# Substitutions in a nanobody directed at the NF-kappa-B p105 death domain

The starting design was a 118-residue nanobody (VHH) modelled against the death domain of rat nuclear factor NF-kappa-B p105 subunit.

Target sequence: QGDIKQLTEDTRLQLCKLLEIPDPDKNWATLAQKLGLGILNNAFRLSPAPSKTLMDNYEVSGGTIKELVEALRQMGYTEAIEVIQAAF

Starting nanobody: EVQLVESGGGLVQPGGSLTLSCAASGSTSSIFAMAWYRQAPGKKRELVAGITTDGTTDYMDSVKGRFTISRDNAKNSVYLQMNSLRAEDTAVYYCAALSMDALLVSYWGQGTLVTVSS

Backbone model:
Amino acid sequence: QGDIKQLTEDTRLQLCKLLEIPDPDKNWATLAQKLGLGILNNAFRLSPAPSKTLMDNYEVSGGTIKELVEALRQMGYTEAIEVIQAAF
Amino acid sequence: EVQLVESGGGLVQPGGSLTLSCAASGSTSSIFAMAWYRQAPGKKRELVAGITTDGTTDYMDSVKGRFTISRDNAKNSVYLQMNSLRAEDTAVYYCAALSMDALLVSYWGQGTLVTVSS
Repeated sequence: QGDIKQLTEDTRLQLCKLLEIPDPDKNWATLAQKLGLGILNNAFRLSPAPSKTLMDNYEVSGGTIKELVEALRQMGYTEAIEVIQAAF
Repeated sequence: EVQLVESGGGLVQPGGSLTLSCAASGSTSSIFAMAWYRQAPGKKRELVAGITTDGTTDYMDSVKGRFTISRDNAKNSVYLQMNSLRAEDTAVYYCAALSMDALLVSYWGQGTLVTVSS
């Protein structure tokens, strides 16, 4: 609900795994675009762990769980939303 | 350690143009990408434009075609050319740098105010 820091390490790991699939509608690059961080996708692509790097930059920019869930909803990524919701 | 200093802000009429500059000093070889953020009163800081050390650029949708980010490696400087300015572009603009180690925004400038008013 609040700050993204409230997600456990296990929940963030599960989410990152879901974002590392080859589906372009459900990957980290599309999530970055929905979160307003798509400008940094060229930097994220060079990371050994792009989804983690995205989430770290989202956290330091003050990202919220509410905004994350809404972005995932816009992507139609129900499985990812369920991972976040199960943590509550 | 890196220091970023912005300049070029000011008052401009709608439809006008302004060039922002960001000079980087210190351990600039550690910088992987540079970006411009902006924050209007009462709003969240938002990412406006970015450029990687290899020159790849990207922009938020509302500024595409109006703003251009560029880099002068010899001067360790990044520029934001802002054309066709609108009232909604009014904000404090911040230069930011992503460190090579963390691939994370690690350095911020002090900000420069841009006011677009008729």

Numbering is sequential along each chain, not by an antibody scheme. All structures and outcomes were computed, and none was measured in an assay.

The nanobody sat on a largely helical surface. In CDR3, the backbones of L103 and V105 hydrogen-bonded to target N57, L104 lay against target D56, N57 and V60, and L98 met target L40. F32 in CDR1 covered target A43 and L46, while CDR2 reached target I39 and N42. In the framework, L47 touched target L37, I39 and L40, and K44 formed a salt bridge with target E67. Each mutant was built on and compared with the baseline, the best design up to that point.

## L98F

The CDR3 mutant L98F was classified as affinity-reducing in the prediction. Leucine had rested against target L40, whereas the phenylalanine mutant could not be placed reliably, leaving no new contacts to explain the decline.

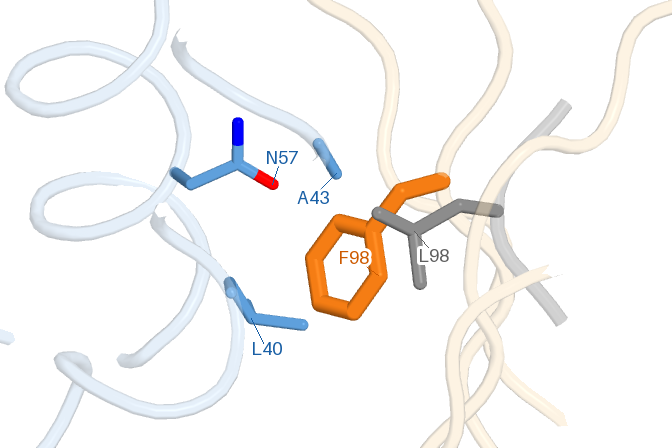
L98F with target L40, A43 and N57, showing the old side chain in gray, the new one in orange and target residues in blue. Each close-up shows one of several predicted models, with close polar atoms joined by dashes; the text counts only contacts that most of the models share.

## D58A

D58A, applied to CDR2, was predicted to yield a looser binder. Aspartate had lain against target I39, and with alanine the binding mode became uncertain. A methyl group may have been too short to preserve that contact.

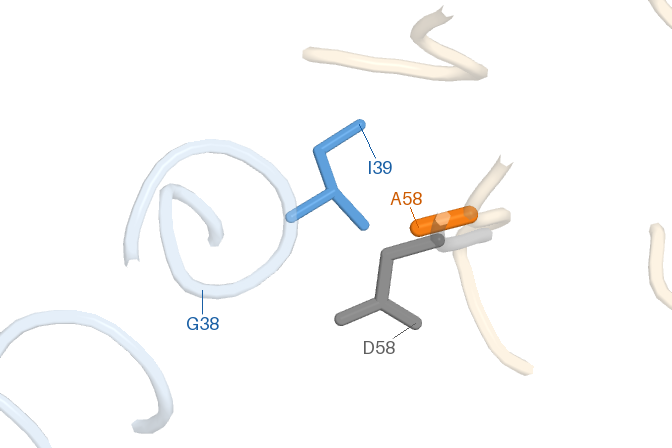
D58A with target G38 and I39.

## T56F

With T56F in CDR2, the nanobody ranked alongside the baseline in predicted binding. Threonine had contacted target N42, which the larger ring only grazed, suggesting that this position contributed little. Threonine was retained.

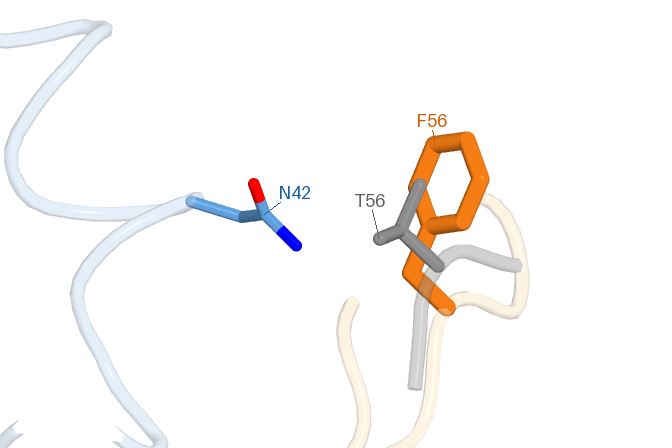
T56F with target N42.

## G50V

The nanobody with G50V in CDR2 was expected to bind about as avidly as the baseline. Glycine had scarcely reached target I39, while valine met both I39 and L40. Binder T52 gained contact with target L46, and binder D58 hydrogen-bonded to target N42. However, binder L47, L98 and L103 lost target L37, L40 and S47, respectively. Gains and losses apparently cancelled, and glycine was kept.

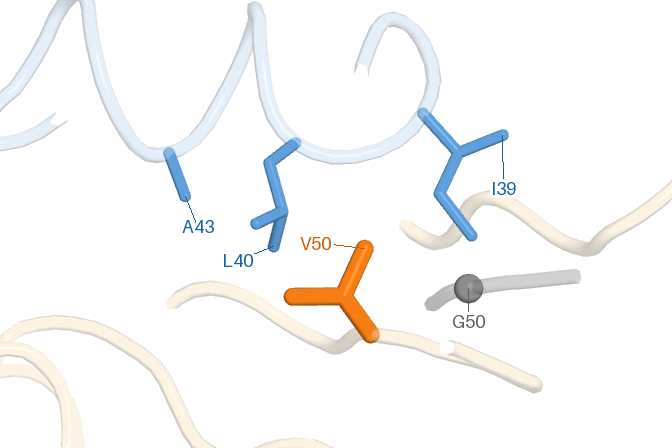
G50V with target I39, L40 and A43.

## L98G

The computed classification of L98G was affinity-reducing. It removed the side chain that had touched target L40, and no dependable complex emerged. Lost hydrophobic contact or a more flexible CDR3 could have been responsible.

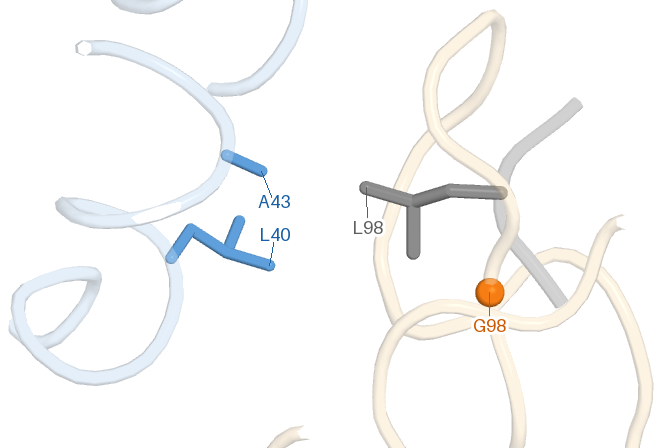
L98G with target L40 and A43.

## V105L

V105L, applied to CDR3, was predicted to yield a much tighter binder, and it became the baseline. The backbone hydrogen bond to target N57 persisted, and the gains lay elsewhere: framework Y37 and W108 both met target S61, and binder L98 reached target A43. The longer hydrophobic side chain may have helped seat the loop and adjoining framework.

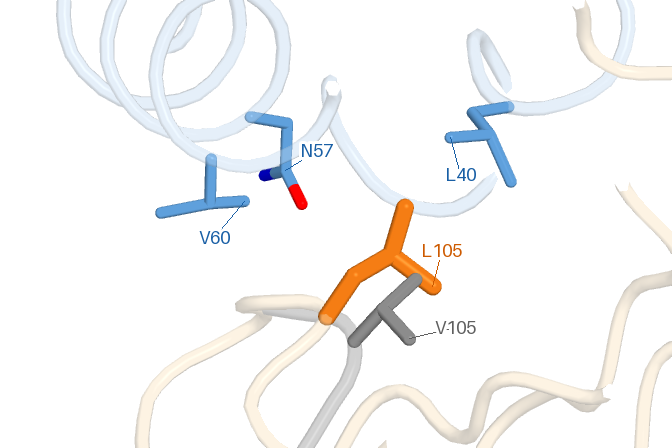
V105L with target L40, N57 and V60.

## L103N

With L103N in CDR3, the nanobody ranked far below the baseline in predicted binding. Leucine had touched target L46 and S47, with its backbone bonded to target N57. In the mutant, the nanobody shifted and that backbone bonded to target K52 instead.

Binder Y37 traded target S61 for a hydrogen bond to N57, and binder T52 reached target N42 and A43. Binder L98 lost target A43, and binder L104 lost target N57. A polar amide seemed unable to hold the loop as leucine had.

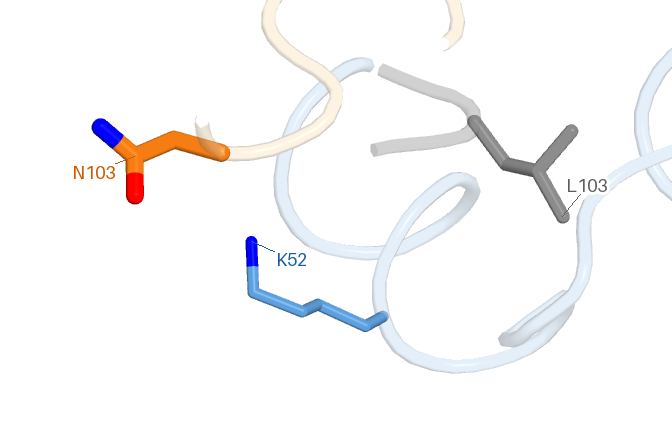
L103N with target K52, the old binder superimposed on the new pose.

## L98F on the V105L background

The nanobody with L98F added to V105L was expected to bind more avidly than the baseline, and replaced it. Leucine had contacted target A43, whereas phenylalanine spanned target L40, A43, F44 and N57, a mostly hydrophobic patch suited to an aromatic ring. Binder F32, L47 and T52 gained target L40, G36 and I39, respectively, although binder L103 lost target L46.

The same substitution had been unfavorable in the starting design, so its predicted benefit depended on V105L, perhaps because that leucine positioned CDR3 to accommodate the ring.

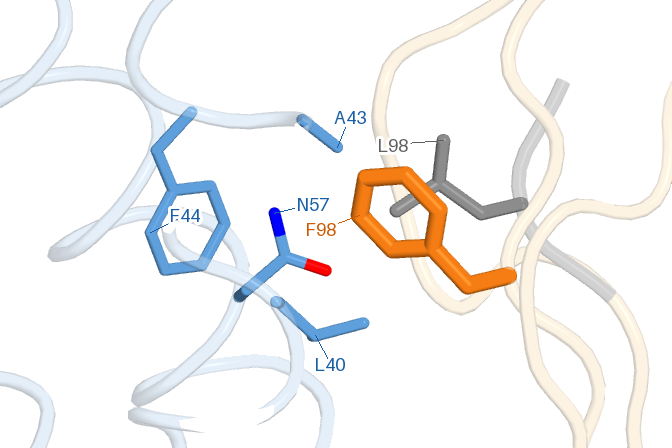
L98F with target L40, A43, F44 and N57.

## L103N on the L98F/V105L background

The L103N mutant of this baseline was classified computationally as strongly affinity-reducing. Leucine had lain against target A43 and S47 and made the backbone bond to target N57, but asparagine left the complex poorly defined. The ring at binder position 98 evidently did not compensate for losing this leucine.

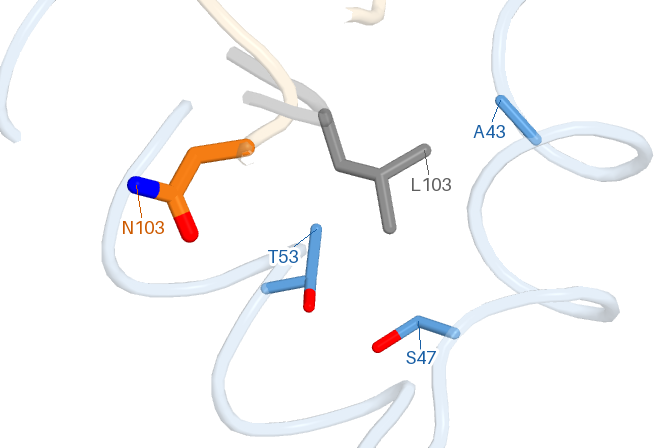
L103N with target A43, S47 and T53.

## S99D

S99D, applied to CDR3, was predicted to yield a tighter binder and was carried forward with L98F and V105L. Neither serine nor aspartate touched the target consistently, so the contacts did not explain the gain. An effect on loop conformation or longer-range electrostatics was possible.

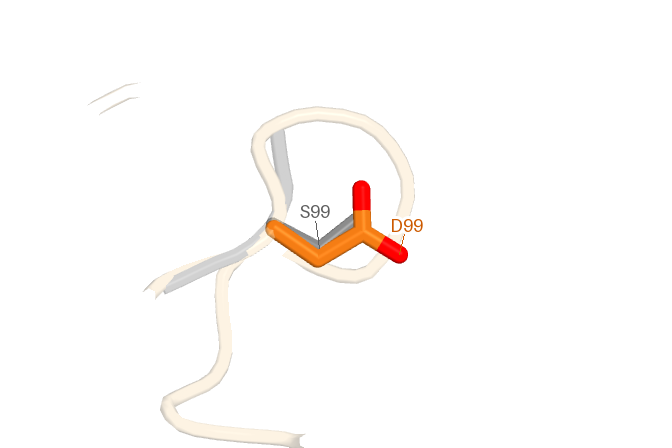
S99D, with no target residue near enough to be drawn.

## L105S

With L105S, the nanobody ranked far below the baseline in modelled affinity. The leucine backbone had bonded to target N57, while the serine mutant had no reliable placement. Serine offers the same backbone groups, so the loss suggested that hydrophobic bulk supported this part of CDR3, with leucine serving better than either valine or serine.

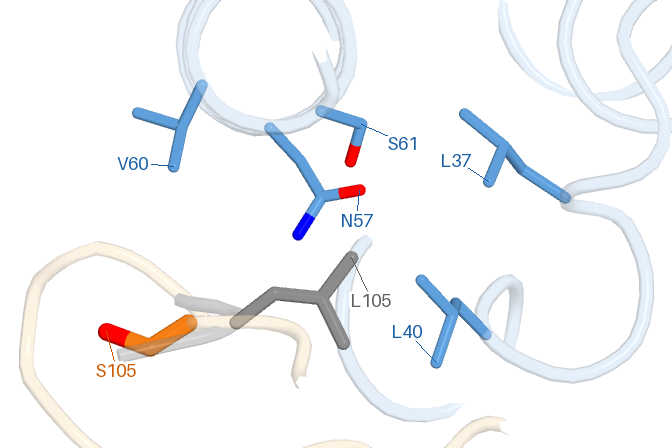
L105S with target L37, L40, N57, V60 and S61.

## M100L

The nanobody with M100L in CDR3 was expected to bind about as avidly as the baseline. Both side chains rested on target A43, whose methyl group appeared to suit either nonpolar partner. Methionine stayed.

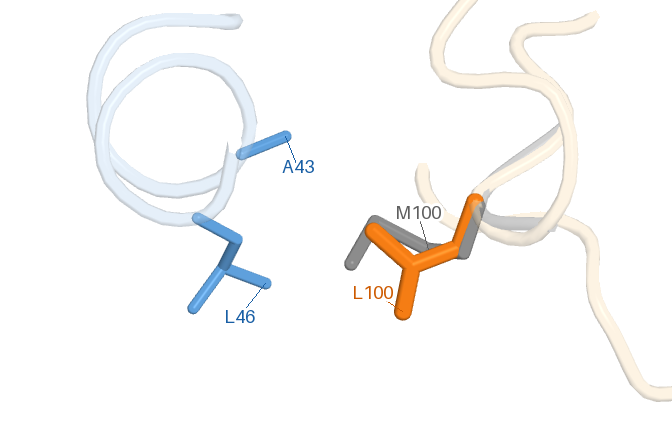
M100L with target A43 and L46.

## T56Y

The predicted classification of T56Y was affinity-neutral, and it was not kept. Threonine and tyrosine each only brushed target I39. As with phenylalanine earlier, a ring at this CDR2 position seemed to find little surface to bury.

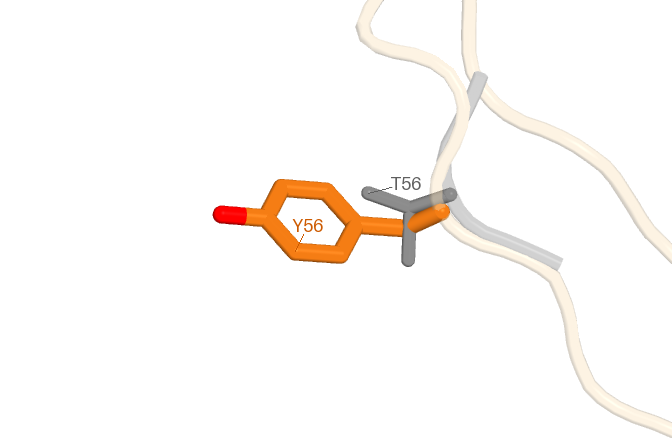
T56Y, with no target residue near enough to be drawn.

## M100Y

M100Y was predicted to yield a looser binder. Tyrosine contacted target L46 in place of A43, which both methionine and leucine had reached. The rigid, bulkier ring may have fitted less well beside the alanine.

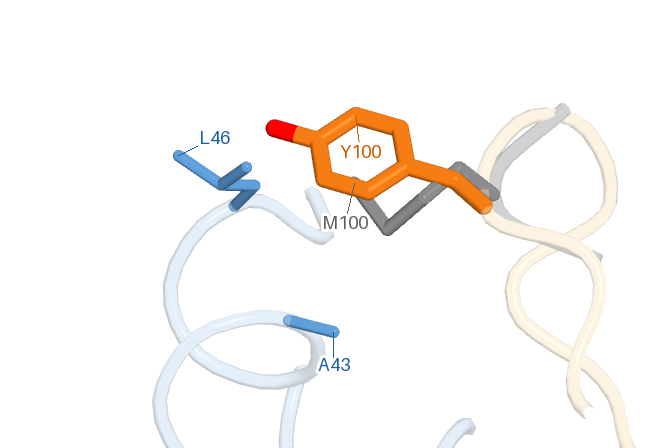
M100Y with target A43 and L46.

## F98Y

With F98Y, the nanobody ranked below the baseline in predicted binding. Tyrosine kept target L40, A43 and N57 but lost F44. Binder F32 gained target N42, while binder L47 and L103 parted from target G36 and S47, respectively. The added hydroxyl was probably hard to accommodate in this largely nonpolar patch.

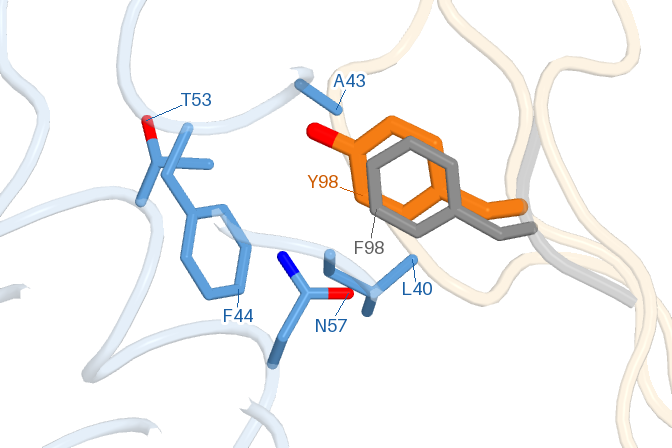
F98Y with target L40, A43, F44, T53 and N57.

## L104F

The nanobody with L104F in CDR3 was expected to bind about as avidly as the baseline. Phenylalanine covered target D56, N57 and V60, just as leucine had, suggesting room for either hydrophobic shape. Binder M100 gained target L46 and binder L105 gained target V60 without a clear benefit, and leucine was retained.

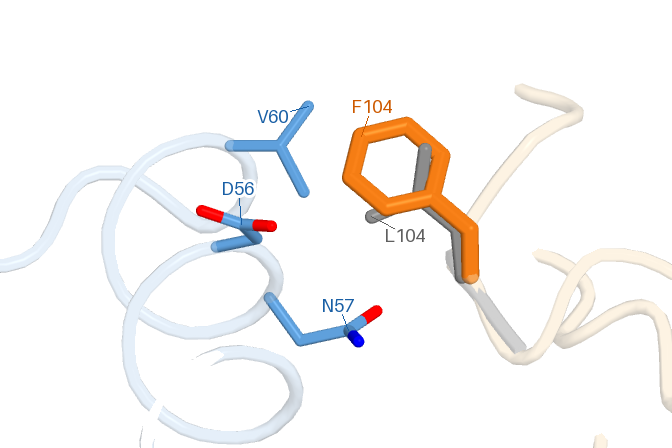
L104F with target D56, N57 and V60.

## Final design: L98F, S99D and V105L

The best design of the series carried L98F, S99D and V105L. It ranked far above the starting nanobody in predicted binding, and its interface was modelled with confidence.

Final nanobody: EVQLVESGGGLVQPGGSLTLSCAASGSTSSIFAMAWYRQAPGKKRELVAGITTDGTTDYMDSVKGRFTISRDNAKNSVYLQMNSLRAEDTAVYYCAAFDMDALLLSYWGQGTLVTVSS

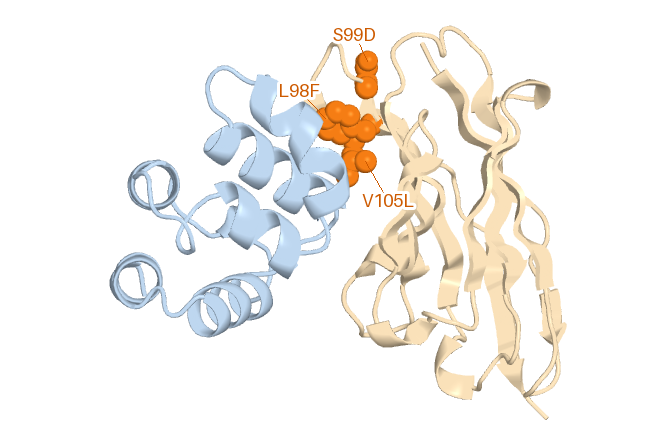
The whole final complex, with the target in pale blue, the binder in pale orange and the side chains changed from the start as orange spheres.

The predictions favored a hydrophobic CDR3 that covered target L40, A43, F44 and V60 while the backbones of binder residues 103 and 105 bonded to target N57. The preferred binder side chains were leucine at 103 and 105 and, with L105 present, phenylalanine at 98. Aspartate was favored over serine at 99 despite lacking a steady contact, and over alanine at 58, beside target I39. Around this core, binder F32 met target L40 and A43, binder Y37 and W108 met target S61, and binder K44 paired with target E67.

Binder position 100 accepted methionine or leucine, 104 accepted leucine or phenylalanine, and aromatic rings at 56 added nothing. The predictions argued most strongly against the polar replacements asparagine at 103 and serine at 105, and also against glycine or tyrosine at 98 and tyrosine at 100.